# Tuning a minibinder against a SnoaL-like protein

The target is a SnoaL-like domain-containing protein from Mycosphaerellaceae.

Target sequence: MPRLSRQDFLSYIRSFNTRSYEHQHTFYAPDITMTLPDPAVPILRGPEAISKHYAQVHRVAEETVVSMVVVTEYDHVFFEMEVYFKYVVDTDKDVHGTTVQEGDVFKVTVWALYVIDEAGKMRSIRCNLWEEKMLGQFEMGPLIEESRSRAQVDLR

Starting minibinder sequence: MKTKEEKEEEQKEITEPLEKIKDEVIELIEDSGFSEEEKKKRIKKVTDIFDDIFFELSSGYPF

Co-folded model of the target and the binder:
């Protein structure tokens, strides 16, 4: 029996996509850690550090997580996501030698492993980057729909 | 006091869910529409991710 159900995990992802930080925090253990794919970024510790990090990201970009694979076993969840970022301002961020401008979209494919504690709360999140692509000036809707069409059937 | 056998069984209980996840993810990749080259790359990455986790869980390795 999984400590966190597939349905509850997907509710967590919806809370991220809707910027419902209060709802997101209900899924976290107080001592949660989150390891991002970029080793230059320190481990995020605690729910407030996680929401502060994403609030900073969302100040400059729209982000949408598309759930591709969810596998649950007892105290773990494996999650594959395709994530789209659309910048809403010009930034000095450099992606593969290209300065990011307003309207630019990039896609990140990430594999994440979640450890779920006995209370059903996320104790740790470990992210691994598979791929990052600068797509350029595109509309998010068609990109999201294409990713969703390749997801596990019940995630579509 | 735990025996060696009891400690080995506890370790297996910790790793068994991860082994099941790894196997299921690999099966999903094998059954996908990706090219054979892309499948090989993805399976290798998944394997490396889980190997790192299993190494960490052994806890007995100093660096």

Every structure and outcome here is a computational prediction, with no experiment to confirm it.

## Val46Ala and Ile49Ala

In the binder's second helix, Val46 and Ile49 rest against target Trp111, and Ile49 also meets target Asn128. Would you expect swapping both for alanine to help the binder engage?

No, it is predicted to hinder engagement severely, so the starting design remains the parent sequence. Ala46 still reaches Trp111, but Ala49 only grazes Asn128. A new hydrogen bond from binder Lys45 to the backbone of target Leu129 apparently cannot repay the lost hydrophobic bulk.

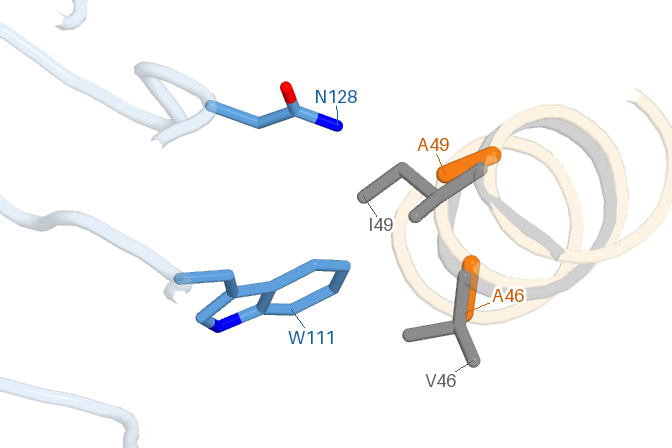
Val46Ala and Ile49Ala by target Trp111 and Asn128, with old side chains gray, new ones orange and target residues blue. Each close-up shows one of several predicted models, with close polar atoms joined by dashes; the text follows the consensus of the predictions, so the two can differ.

## Glu13Arg and Pro17Gln

In the binder's first helix, Glu13 has no lasting partner, while Pro17 lies against target Glu73 and Tyr74. Which word fits binding with Glu13Arg and Pro17Gln: stronger or weaker?

Stronger, by prediction, and this candidate becomes the parent sequence. Arg13 leans on Tyr74 and forms a salt bridge with Asp75 in the same target loop, while Gln17 keeps only Tyr74. The charge pairing plausibly helps, as might removing a proline from a helix, but the effects cannot be separated.

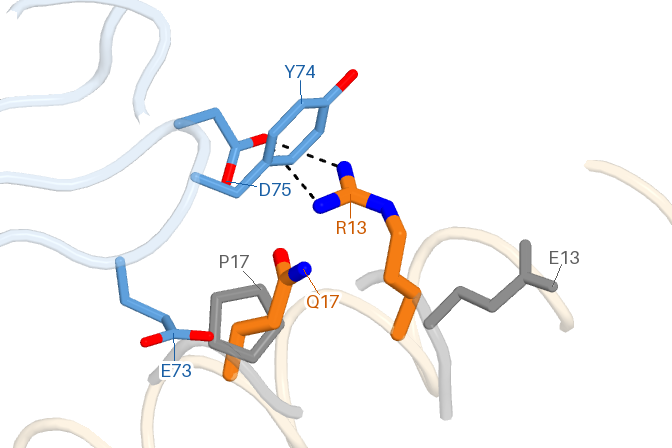
Glu13Arg and Pro17Gln beside target Glu73, Tyr74 and Asp75.

## Glu38Met and Phe63Trp

Glu38, in the binder's second helix, brushes target Trp130, and Phe63, in its tail, sits on target Leu113 and Val115. Should the pairing of Glu38Met and Phe63Trp be adopted or avoided?

Avoided, since predicted binding drops. Met38 settles against Trp130, and Trp63 keeps the old partners while hydrogen bonding to target His76. Binder Gln17 does lose target Tyr74, but the contacts do not clearly explain the decline.

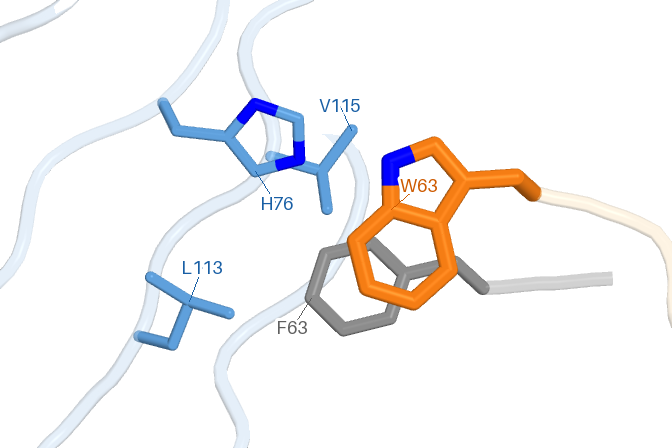
Phe63Trp near target His76, Leu113 and Val115, with the old binder overlaid on the new pose.

## Arg42His and Glu56Met

Along the binder's second helix, Arg42 forms a salt bridge with target Glu80 and lies against target Trp111 and Trp130, while Glu56 pairs with target Arg126. How do Arg42His and Glu56Met change affinity?

They are predicted to lower it sharply, and the binder can no longer be placed reliably. Histidine is shorter than arginine and mostly neutral, and methionine is uncharged, so both salt bridges are probably lost.

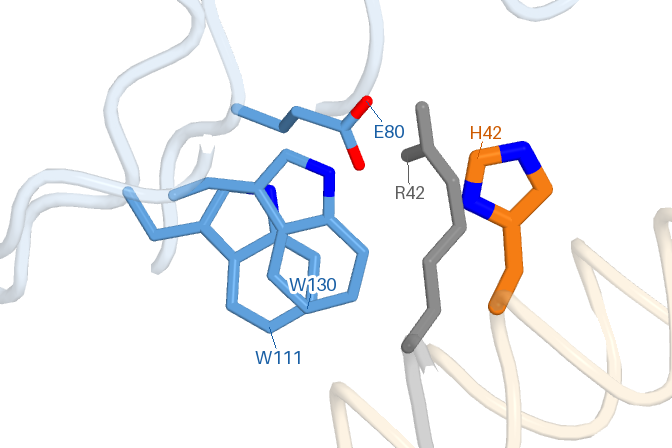
Arg42His with target Glu80, Trp111 and Trp130.

## Lys45Gln and Phe63Leu

Lys45, in the binder's second helix, lies along target Trp111 and Trp130, and binder Phe63 covers target Leu113 and Val115. Do Lys45Gln and Phe63Leu make a better binder, a worse one or an equivalent?

A far worse one, as modelled. Gln45 still meets both tryptophans, and Leu63 trades Leu113 for target His76. Such modest changes hardly explain so large a loss, though lysine's positive charge may suit the aromatic rings better than an amide does.

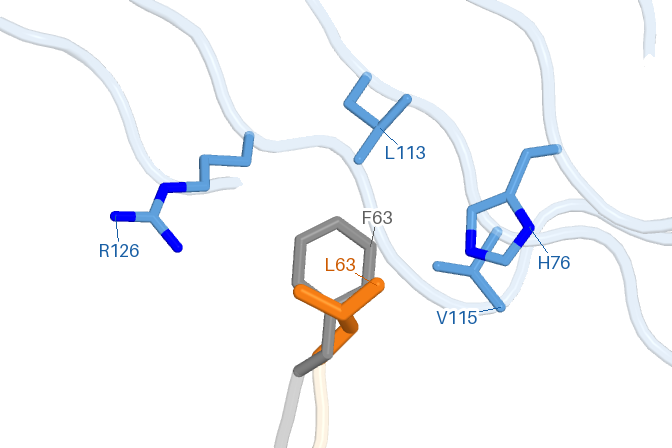
Phe63Leu among target His76, Leu113, Val115 and Arg126.

## Phe34Arg and Glu38Arg

Phe34, in the loop between the binder's helices, just reaches target Arg150, and binder Glu38 skims target Trp130. Does swapping both for arginine weaken binding or strengthen it?

It greatly weakens predicted binding. Arg34 sits near the similarly charged Arg150, Arg38 only grazes target Glu131, and binder Lys41 loses Trp130. Repulsion between positive charges is a likely contributor.

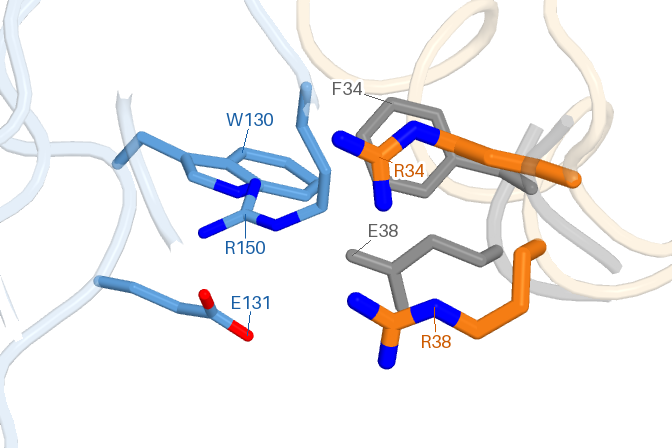
Phe34Arg and Glu38Arg with target Trp130, Glu131 and Arg150.

## Arg13Glu and Val25Leu

In the binder's first helix, Arg13 holds target Tyr74 and Asp75, and Val25 meets target Phe78. Would you expect Arg13Glu and Val25Leu to aid engagement?

No, they are expected to hinder it badly, and no dependable pose emerges. Glutamate cannot form the bridge to Asp75, and leucine may crowd Phe78. The starting design docks with Glu13, so that reversal may not be the whole explanation.

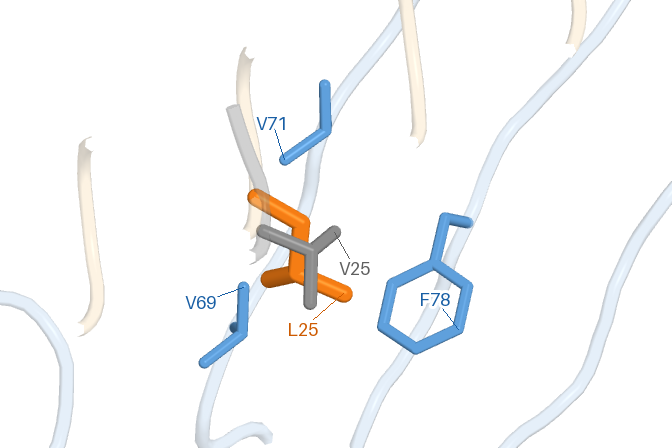
Val25Leu with target Val69, Val71 and Phe78.

## Gln17Thr and Glu30Lys

Binder Gln17 rests on target Tyr74, while Glu30, further along the first helix, makes no consistent contact. With Gln17Thr and Glu30Lys, is binding stronger or weaker?

Predicted binding is stronger, and both swaps join the parent sequence. Thr17 sits against target Glu73 instead, and Lys30 still has no steady partner. The contacts offer no clear reason, although a better fit at position 17 or a more positive overall charge could contribute.

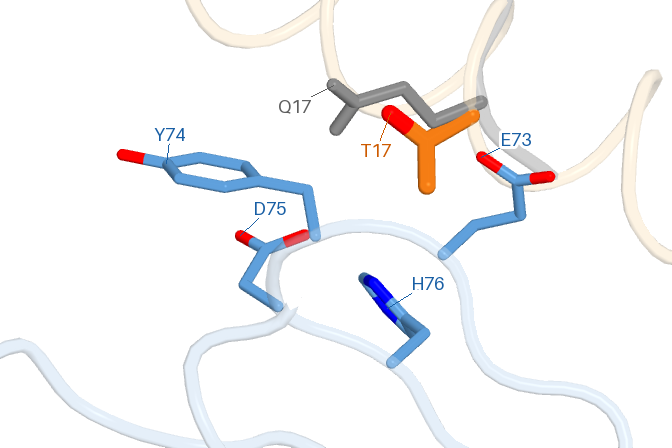
Gln17Thr beside target Glu73, Tyr74, Asp75 and His76.

## Leu18Arg and Asp52Phe

Leu18, in the binder's first helix, nestles against target His76 and Leu113, while Asp52, in the second, has no regular target partner. Should a designer take up Leu18Arg with Asp52Phe, or avoid it?

Avoid it, because computed binding falls steeply. Arg18 hydrogen bonds to His76 but leaves Leu113, and Phe52 finds no stable contact. The binder shifts, bringing its Thr17 onto His76 and its Phe50 onto Leu113. A charge in leucine's largely nonpolar niche may be the cause.

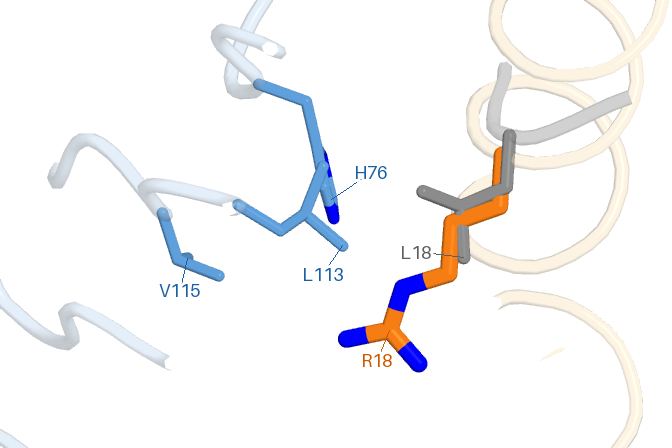
Leu18Arg near target His76, Leu113 and Val115.

## Leu28Phe and Lys45Gln

Leu28, in the binder's first helix, lightly contacts target Val69, Val71 and Gln152, and binder Lys45 spans target Trp111 and Trp130. What do Leu28Phe and Lys45Gln do to affinity?

They lower it, according to the prediction. Phe28 fits against target Val69, Ala151 and Gln152, but binder Gln45 and Arg42 lose Trp111, and binder Lys41 loses Trp130. Looser packing around the tryptophans probably outweighs anything the new ring adds.

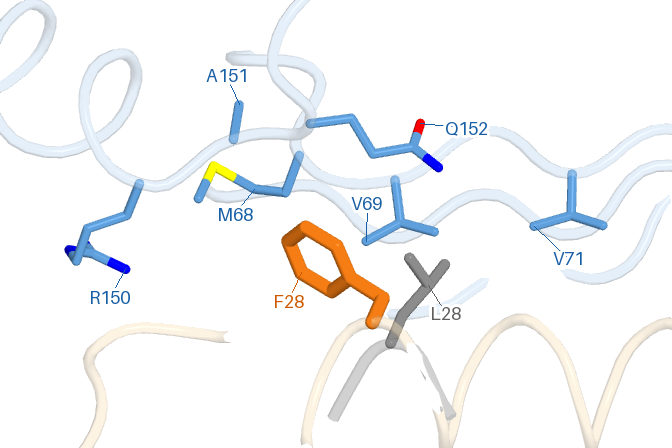
Leu28Phe with target Val69, Val71, Ala151 and Gln152.

## Leu28Lys and Phe63Gln

Binder Leu28 skims target Val69, Val71 and Gln152, and in the current parent sequence Phe63 only brushes target Arg126. Is the candidate with Leu28Lys and Phe63Gln a better, worse or equivalent binder?

It is predicted to be much worse. Lys28 presses closer to the same neighbors, and Gln63 still just brushes Arg126. Binder Glu24, Val25 and Phe34 gain packing with target Glu73, Val71 and Arg150 respectively, while binder Ile49 loses target Asn128. Placing a charge against valines may be costly, and this is another unsuccessful candidate that replaces Phe63.

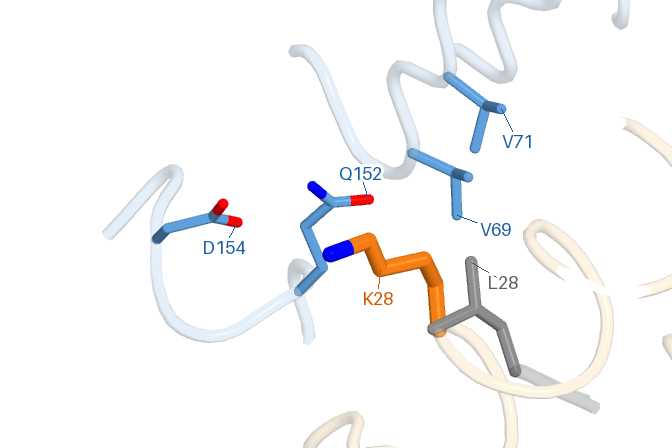
Leu28Lys among target Val69, Val71, Gln152 and Asp154.

## Thr17Ile and Glu56Met

Binder Thr17 touches target Glu73, and binder Glu56 forms a salt bridge with target Arg126. Do Thr17Ile and Glu56Met strengthen binding or weaken it?

They weaken it in the prediction. Ile17 spreads across target Glu73, Tyr74 and His76, and binder Lys45 gains a hydrogen bond to the backbone of target Leu129. Met56, however, scarcely reaches Arg126, and the missing charge pair may outweigh those additions.

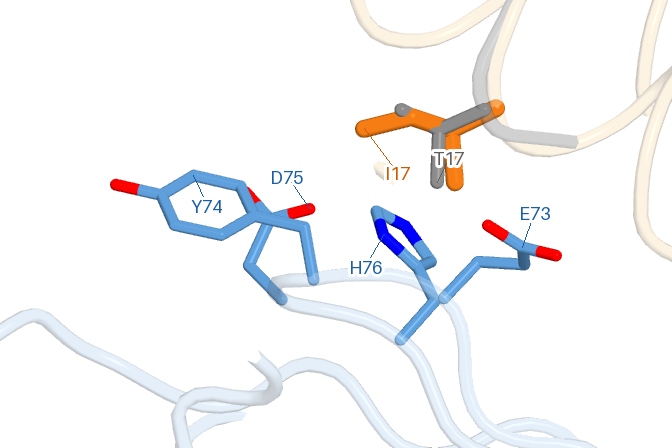
Thr17Ile beside target Glu73, Tyr74, Asp75 and His76.

## Thr17Ile and Lys45Gln

In the parent sequence, Thr17 meets target Glu73, and Lys45 meets target Trp111 and Trp130. Would you expect Thr17Ile to help when paired with Lys45Gln?

No, modelled engagement suffers. Ile17 again reaches target Glu73, Tyr74 and His76, and Gln45 keeps both tryptophans, but binder Arg13 slips off Tyr74 and binder Arg42 off Trp111. Either swap could be unsettling its neighbor one helical turn away.

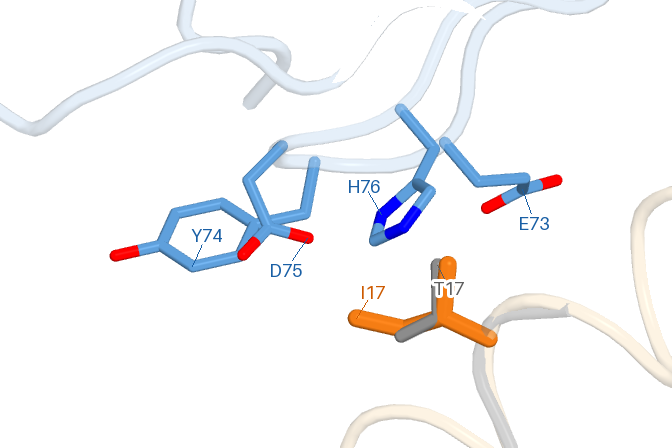
Thr17Ile in this candidate, with target Glu73, Tyr74, Asp75 and His76.

## Leu28Phe and Pro62Glu

Binder Leu28 makes glancing contact with target Val69, Val71 and Gln152, while Pro62, in the binder's tail, has no settled partner. Which word suits binding after Leu28Phe and Pro62Glu: stronger or weaker?

Neither, since predicted binding is about equal, and the parent sequence stays. Phe28 again lies against target Val69, Ala151 and Gln152, and Glu62 stays unpartnered. Phenylalanine therefore seems tolerated, which hints that Lys45Gln is the liability in their earlier pairing.

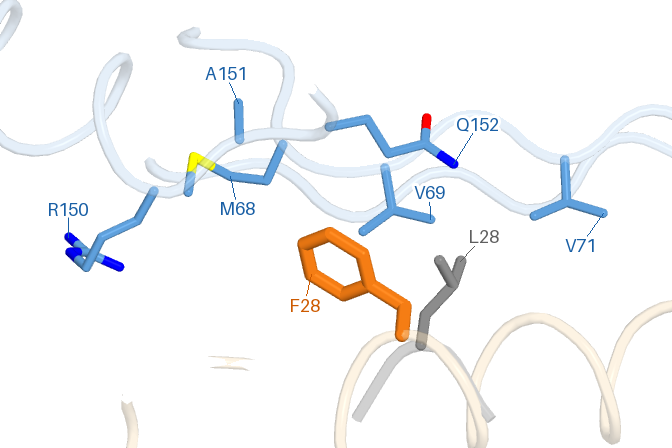
Leu28Phe in this candidate, near target Val69, Val71, Ala151 and Gln152.

## Arg13Ala and Leu18Asn

Binder Arg13 engages target Tyr74 and Asp75, and binder Leu18 sits against target His76 and Leu113. Is Arg13Ala with Leu18Asn a pairing to keep or to avoid?

One to avoid, as predicted binding plunges and the binder's placement becomes uncertain. Alanine cannot form a salt bridge, and asparagine is polar where leucine is hydrophobic, so the first helix probably loses both kinds of grip.

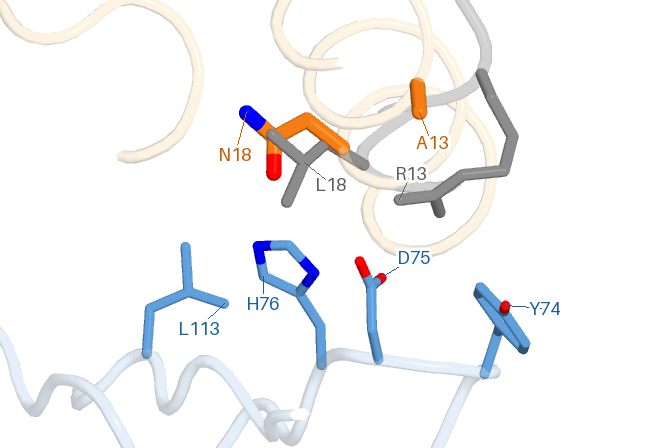
Arg13Ala and Leu18Asn with target Tyr74, Asp75, His76 and Leu113.

## Ile21Val and Ile49Glu

Ile21, in the binder's first helix, sits among target Val71, Glu73, His76 and Phe78, while binder Ile49 meets target Trp111 and Asn128. How do Ile21Val and Ile49Glu change affinity?

They are expected to lower it. Val21 keeps only Glu73 and Phe78, while Glu49 retains its partners. Binder Lys45 gains a hydrogen bond to the backbone of target Leu129, and binder Ile53 meets target Arg126. Reduced hydrophobic bulk at both swapped sites is the likely cost.

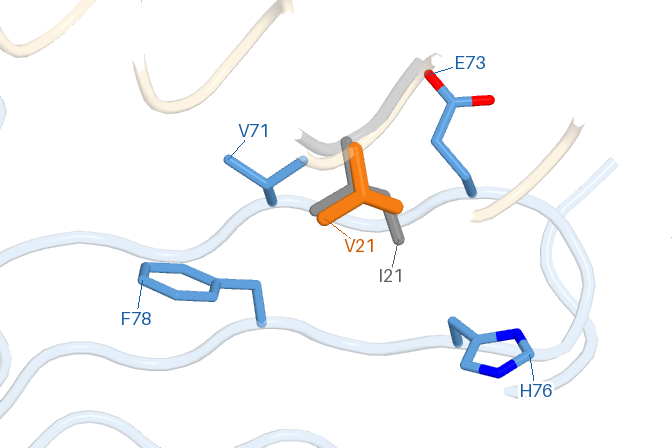
Ile21Val among target Val71, Glu73, His76 and Phe78.

## The resulting design

The best candidate overall comes from Gln17Thr and Glu30Lys. It differs from the start by Glu13Arg, Pro17Thr and Glu30Lys, and is predicted to bind far better, with a confidently modelled interface.

Final sequence: MKTKEEKEEEQKRITETLEKIKDEVIELIKDSGFSEEEKKKRIKKVTDIFDDIFFELSSGYPF

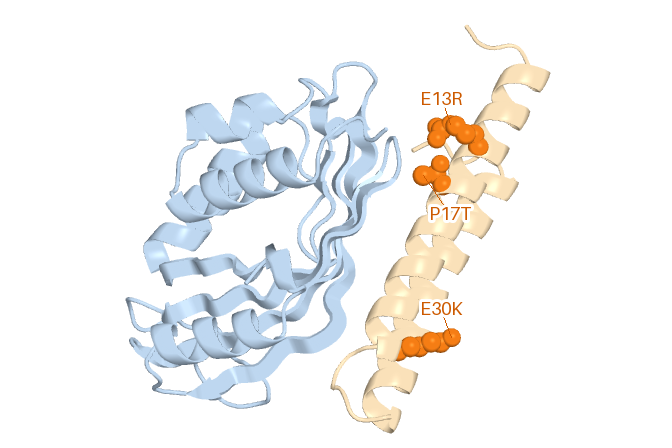
The whole final complex, with the target pale blue, the binder pale orange and side chains that differ from the start as orange spheres.

## What this target wants

Because the swaps come in pairs, preferences at single positions are inferences. The predictions favor hydrophobic side chains across the target's strands: binder Leu18 against target His76 and Leu113, binder Ile21, Val25 and Phe50 around target Phe78, and binder Val46 and Ile49 on target Trp111. The binder's long, positive Lys41, Arg42 and Lys45 cover target Trp130, with the latter two also reaching Trp111.

Around that core, they favor complementary charges, with binder Arg13, Lys20, Arg42 and Glu56 pairing with target Asp75, Glu73, Glu80 and Arg126 respectively. They also support threonine at binder position 17, leucine or phenylalanine at 28, and keeping Phe63, although its contacts do not show why.

The predictions argue against shrinking the core side chains or making them polar, removing salt bridges, replacing binder Lys45 with glutamine, and placing positive charge beside target Arg150 or Val69. Added contacts alone are no assurance of stronger predicted binding.